Designing a nanobody against a Halorubrum metal-binding protein

The target was a metal-binding protein from Halorubrum, or possibly one domain of it. The site was a largely helical surface with an adjoining loop, mixing hydrophobic and charged side chains.

Target sequence: MRKKELVQTHALLLEATQYLIENENMPAEMISTYYALDVRPSSIHKSKQNHYEAITVLGNSIERWIEQTHTKNVDHPVN

The binder was a 113-residue nanobody, numbered here sequentially along its chain rather than by an antibody scheme.

Starting sequence: QVQLQESGGGLVQPGGSLRLSCAASGTIGRIFKIGWYRQAPGKERELVASIFRNGTLEYAESVEGRFTISRDNVKNTLYLQMNSLKPEDTAMYYCRDFDSLSWGQGTQVTVSS

All structures and outcomes here were model predictions, untested by experiment.

At the start, the binder's CDR1 loop laid Phe32 against target Gln18, Ile21 and Glu22, and Lys33 against target Tyr35. CDR2 contributed Phe52 and Arg53, and CDR3 contributed Arg96, Phe98 and Leu101. Each variant carried two swaps in the binder and was compared with the parent, the best design up to that point.

The first variant changed phenylalanine 32 to asparagine and glutamate 58, in CDR2, to leucine. The modelled interface deteriorated sharply, and no reliable binding arrangement emerged. A small amide probably could not cover target Ile21 and its neighbours as the ring had. Glu58 had only grazed target Glu29.

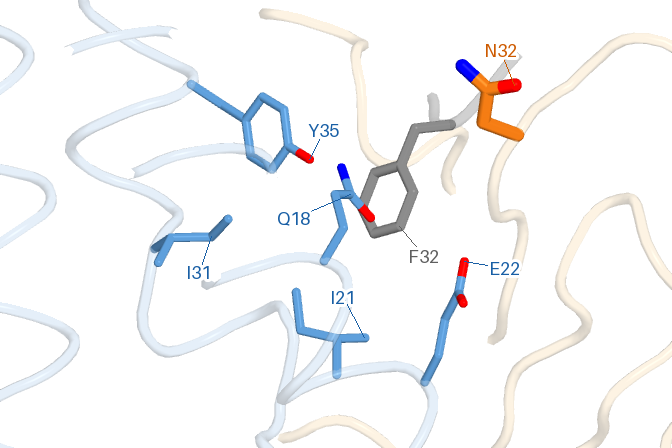
Phenylalanine 32 to asparagine near target Gln18, Ile21 and Glu22, with the old side chain gray, the new one orange and target residues blue. Dashes in these pictures mark polar contacts in a single prediction; the text follows the consensus of the predictions, so the two can differ.

Swapping asparagine 54 to tyrosine in CDR2 and arginine 96 to glutamine was predicted to diminish binding greatly. The nanobody's position became uncertain. Asn54 had just brushed target Ile21, but Arg96 had formed a salt bridge with target Asp38, which neutral glutamine could not replace.

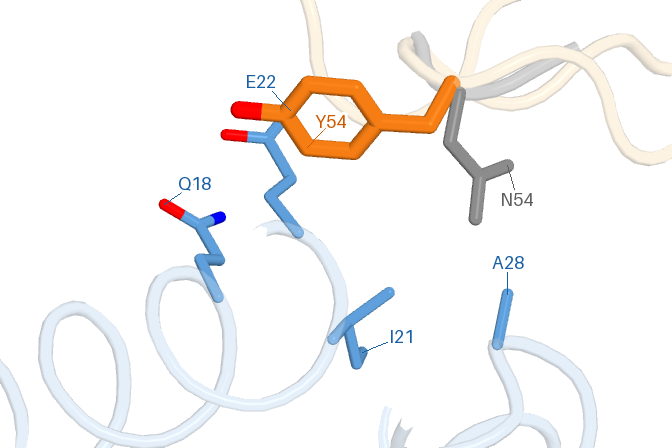
Asparagine 54 to tyrosine, laid onto the parent's pose, near target Ile21 and Ala28.

Arginine 53 to tyrosine with threonine 56 to histidine, both in CDR2, underperformed badly in silico and left no dependable pose. Thr56 had made no lasting contact, so the likelier cost was losing the salt bridge from Arg53 to target Glu22.

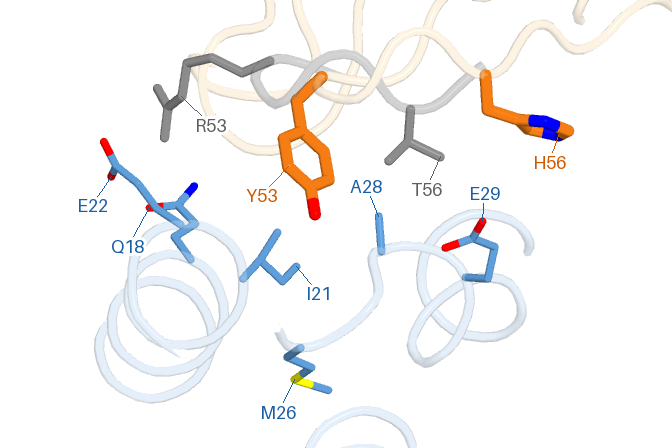
Arginine 53 to tyrosine and threonine 56 to histidine near target Glu22 and Ala28.

With phenylalanine 98 to leucine and leucine 101 to threonine, the modelled interface deteriorated severely, and the binder could not be placed with confidence. Phe98 had rested on target Tyr35, its backbone hydrogen-bonded to target Arg40, while Leu101 had leaned on target Asp38 and Arg40. The shorter, branched replacements may have fitted these surfaces poorly.

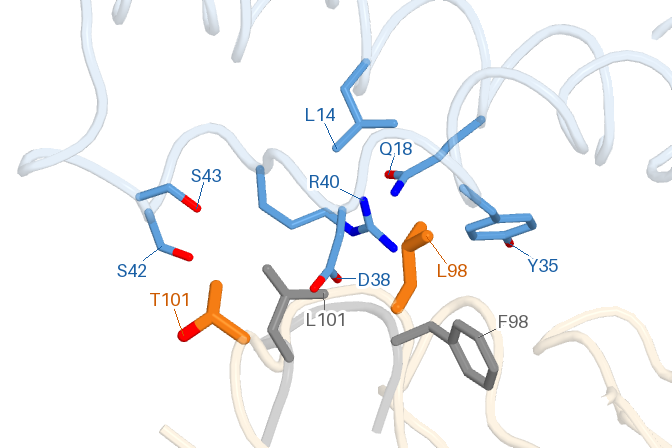
Phenylalanine 98 to leucine and leucine 101 to threonine near target Tyr35, Asp38 and Arg40.

Next came phenylalanine 52 to tyrosine and leucine 101 to tyrosine, which underperformed in silico, plainly though less drastically. The docking was unresolved. Phe52 had sat against target Ala28, where a hydroxyl might have lacked room, and a ring at 101 may have been awkward beside the target's loop.

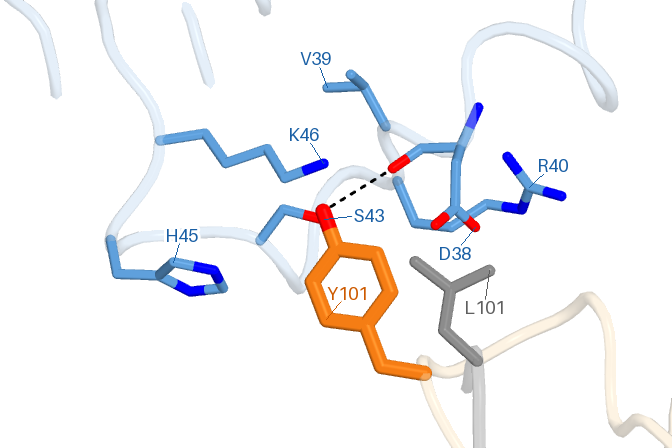
Leucine 101 to tyrosine near target Asp38, Arg40 and Ser43.

Phenylalanine 32 to tyrosine, paired with aspartate 99 to serine in CDR3, was predicted to diminish binding steeply. No convincing complex formed in the model. The swaps added a hydroxyl to the ring lying on target Ile21 and removed a negative charge at the fringe of target Arg40. Either could have mattered.

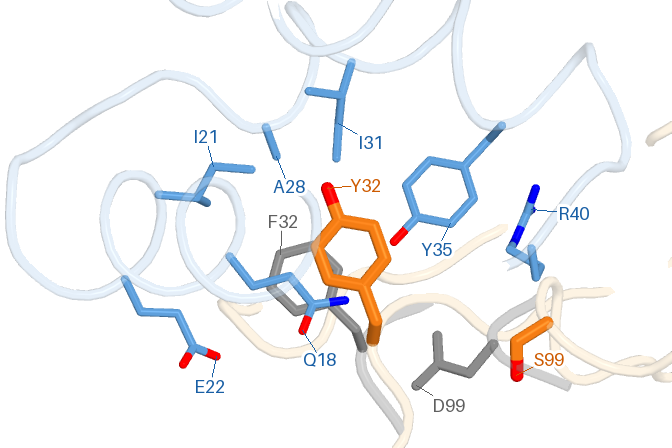
Phenylalanine 32 to tyrosine and aspartate 99 to serine, laid onto the parent's pose, near target Ile21 and Arg40.

When lysine 33 to tyrosine was combined with glutamate 58 to leucine, the modelled interface improved greatly. Tyr33 lay against target Tyr35 as the lysine had, but a ring plausibly offered a broader, more rigid surface. Leu58 lightly touched target Glu29 and Ser32, and dropping the glutamate may have eased repulsion from Glu29. Neither swap could take sole credit, though Leu58's presence here pointed to Asn32 as the first variant's problem. Both were carried into the new parent.

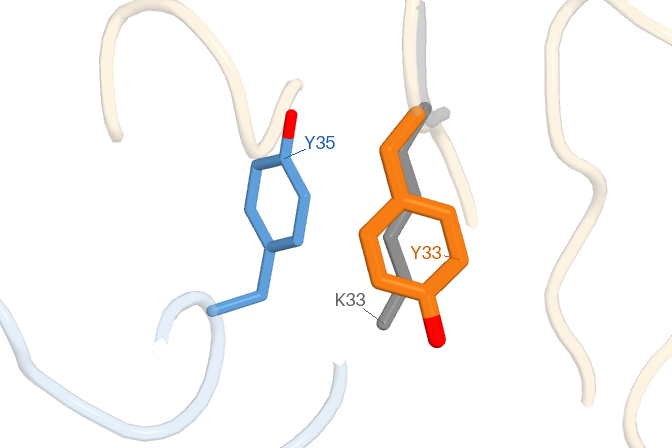
Lysine 33 to tyrosine beside target Tyr35.

On that parent, phenylalanine 52 to tryptophan and leucine 101 to glycine underperformed by a wide margin in silico, with no settled pose. Phe52 had by then nestled against target Ala28, Ile31 and Tyr35, a space perhaps too tight for tryptophan. Glycine left no side chain to meet target Asp38 and Arg40.

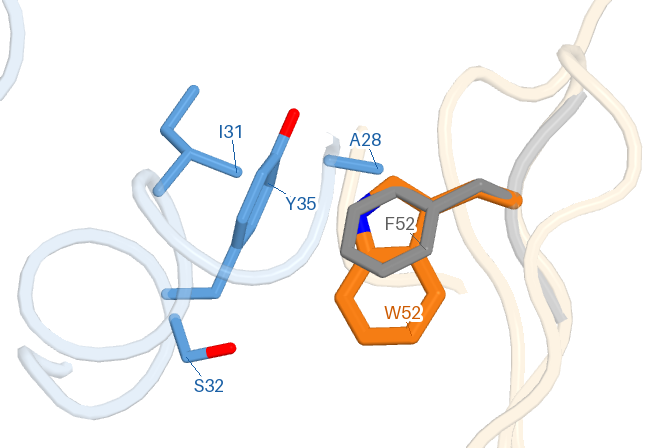
Phenylalanine 52 to tryptophan, laid onto the parent's pose, near target Ala28, Ile31 and Tyr35.

Phenylalanine 98 to methionine with leucine 101 to glutamate was predicted to boost binding substantially. Met98 kept both the packing on target Tyr35 and the backbone hydrogen bond to target Arg40, so a ring was evidently dispensable there. Glu101 lay against target Ser42 and Ser43, rather than Asp38 and Arg40, and hydrogen-bonded to Ser43. A carboxylate is a good acceptor, which probably suited this serine-bearing loop.

Elsewhere, binder Arg53 added packing on target Glu22 and binder Asp99 gained a hydrogen bond to target Gln18, although binder Arg96 came close to the like-charged target Arg40. The two swaps shared the credit, and this variant became the parent.

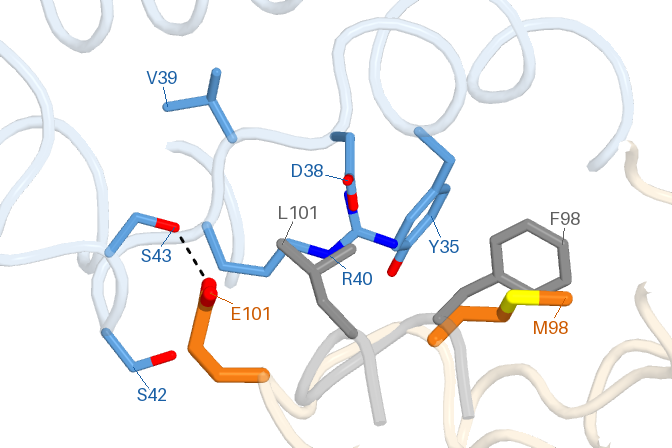
Phenylalanine 98 to methionine and leucine 101 to glutamate near target Tyr35, Arg40, Ser42 and Ser43.

Changing phenylalanine 32 to arginine and tyrosine 33 to arginine made the modelled interface deteriorate drastically, leaving the binder's placement in doubt. In the parent, both rings touched target Tyr35, and Phe32 still covered target Gln18, Ile21 and Glu22. Two flexible, charged chains were probably poor substitutes, even with an acid nearby.

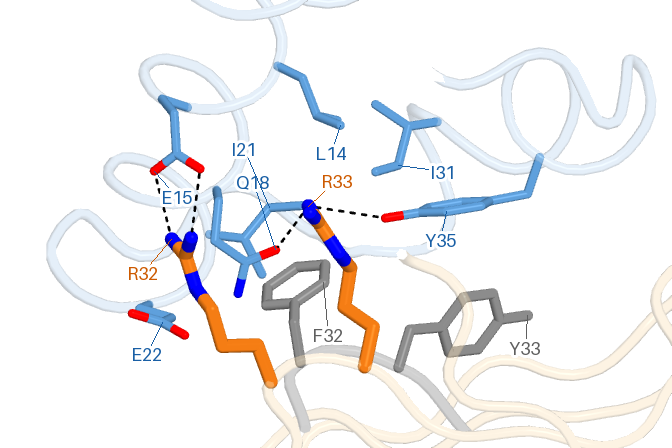
Phenylalanine 32 to arginine and tyrosine 33 to arginine near target Ile21, Glu22 and Tyr35.

Phenylalanine 32 to tyrosine and arginine 53 to lysine fell far behind the parent in silico. The nanobody adopted a different pose, with Tyr32 against target Arg64. Lys53 kept the positive charge but found no steady partner, and the salt bridge to target Glu22 was gone. Even conservative swaps, taken together, seemed enough to dislodge the binder.

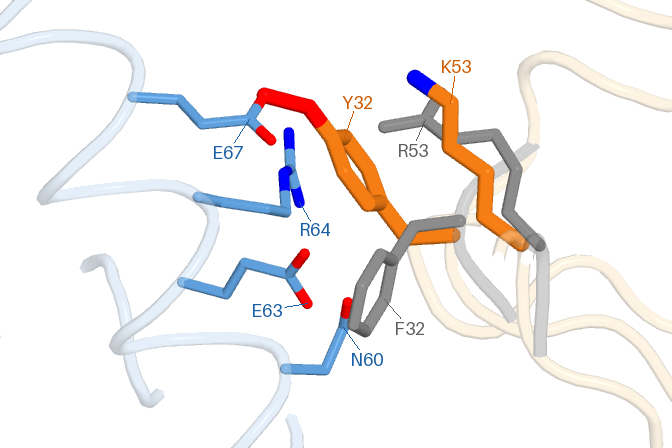
Phenylalanine 32 to tyrosine and arginine 53 to lysine, with the parent laid onto the new pose, near target Glu63 and Arg64.

A large drop in binding was predicted for phenylalanine 32 to valine with arginine 96 to tyrosine. The model gave no trustworthy orientation. Valine was probably too short to span the patch around target Ile21. Tyrosine removed any repulsion from target Arg40, but also the salt bridge to target Asp38.

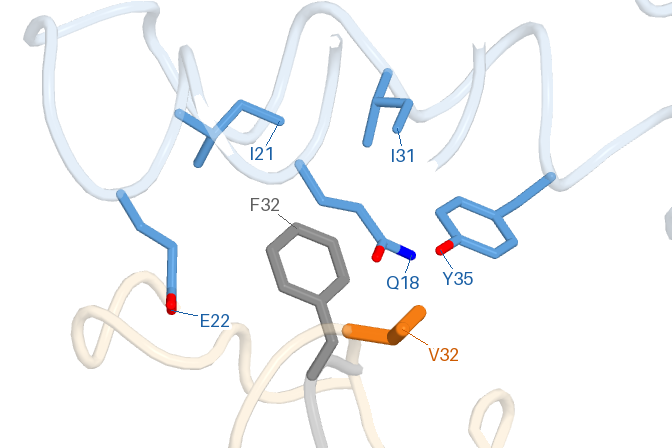
Phenylalanine 32 to valine, laid onto the parent's pose, near target Gln18, Ile21 and Tyr35.

Leucine 58 to tyrosine and glutamate 101 to glycine underperformed heavily in silico, and the pose was undetermined. Glycine could not supply the side-chain hydrogen bond to target Ser43. Leu58's faint contacts with target Glu29 and Ser32 said little about what tyrosine did there.

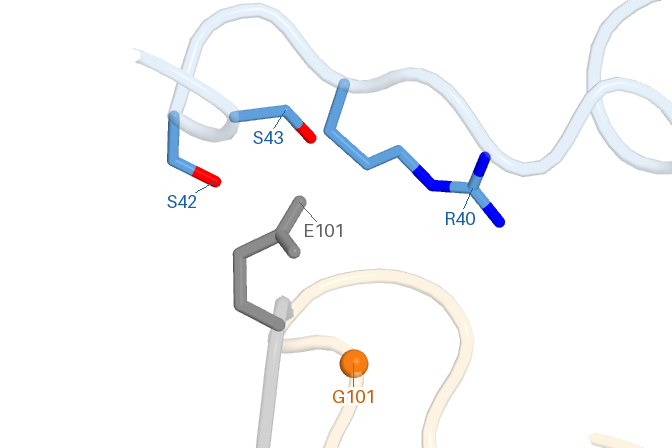
Glutamate 101 to glycine near target Arg40, Ser42 and Ser43.

The modelled interface deteriorated markedly with aspartate 99 to histidine and glutamate 101 to arginine, yielding no well-defined complex. Asp99 had hydrogen-bonded to target Gln18 and Tyr35, and Glu101 to target Ser43. Losing both acceptors, while adding positive charge near target Arg40, was a plausible cause.

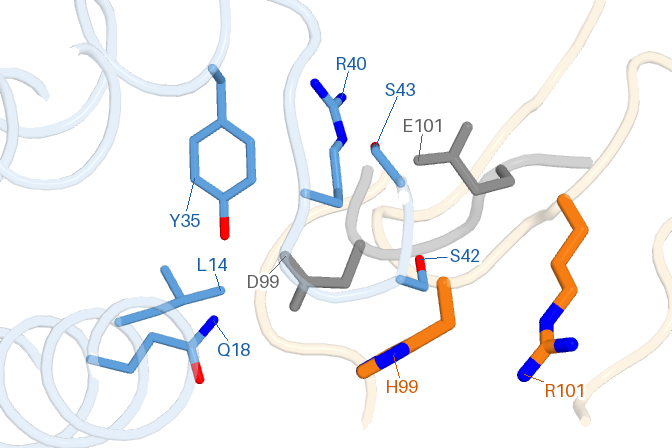
Aspartate 99 to histidine and glutamate 101 to arginine, laid onto the parent's pose, near target Gln18, Tyr35, Arg40 and Ser43.

Phenylalanine 32 to glutamine with tyrosine 33 to glutamate was predicted to diminish binding strongly. No clear docking was found. These polar chains presumably shielded target Ile21 and Tyr35 less well than the rings had.

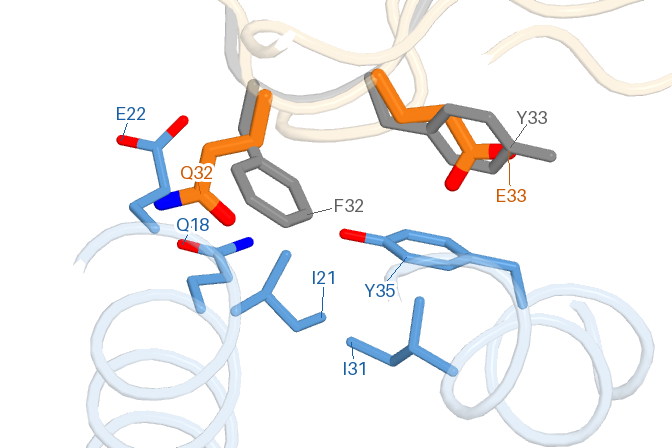
Phenylalanine 32 to glutamine and tyrosine 33 to glutamate, laid onto the parent's pose, near target Ile21 and Tyr35.

Phenylalanine 32 to leucine and tyrosine 33 to methionine underperformed greatly in silico, again without a secure pose. Both replacements were hydrophobic, which suggested that the patch around target Ile21 and Tyr35 rewarded the size and flat shape of at least one ring.

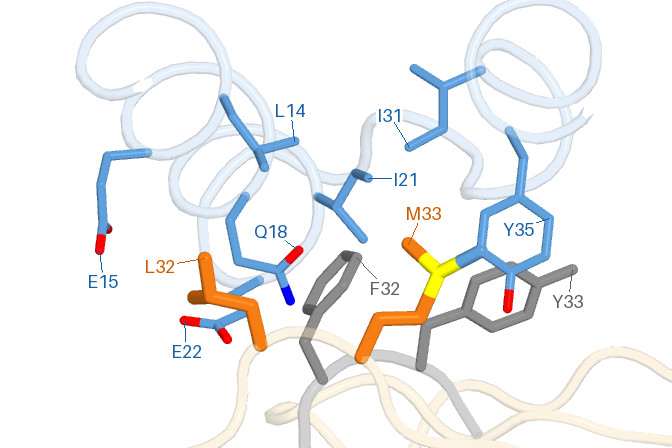
Phenylalanine 32 to leucine and tyrosine 33 to methionine near target Gln18, Ile21 and Tyr35.

The best design overall therefore carried lysine 33 to tyrosine, glutamate 58 to leucine, phenylalanine 98 to methionine and leucine 101 to glutamate. It far outperformed the starting nanobody in silico, with a confidently predicted interface.

Final sequence: QVQLQESGGGLVQPGGSLRLSCAASGTIGRIFYIGWYRQAPGKERELVASIFRNGTLLYAESVEGRFTISRDNVKNTLYLQMNSLKPEDTAMYYCRDMDSESWGQGTQVTVSS

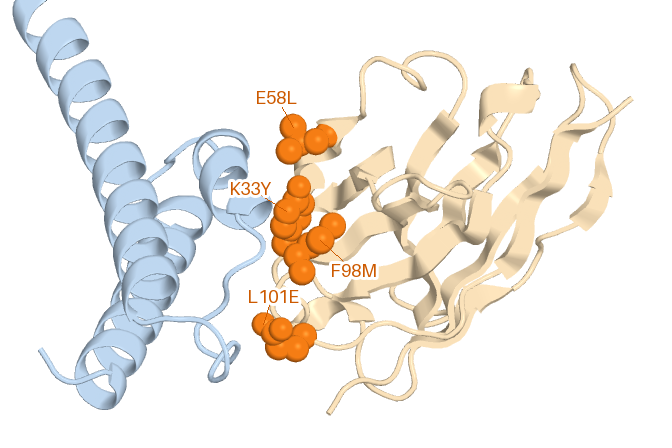
The whole final complex, with the target pale blue, the binder pale orange and the side chains that differ from the start as orange spheres.

Because swaps always came in pairs, each position's preference remained an inference. The predictions favored a hydrophobic centre: binder Phe32 over target Ile21 and its neighbours, Phe52 on target Ala28 and Ile31, and Tyr33 and Met98 against target Tyr35. Around it they favored arginines at binder positions 53 and 96, pairing with target Glu22 and Asp38, and acids at 99 and 101, accepting hydrogen bonds from target Gln18, Tyr35 and Ser43. Leucine was compatible with the rim at 58. The predictions weighed against replacing Phe32, enlarging Phe52, giving up either arginine, or putting glycine or a positive charge at 101.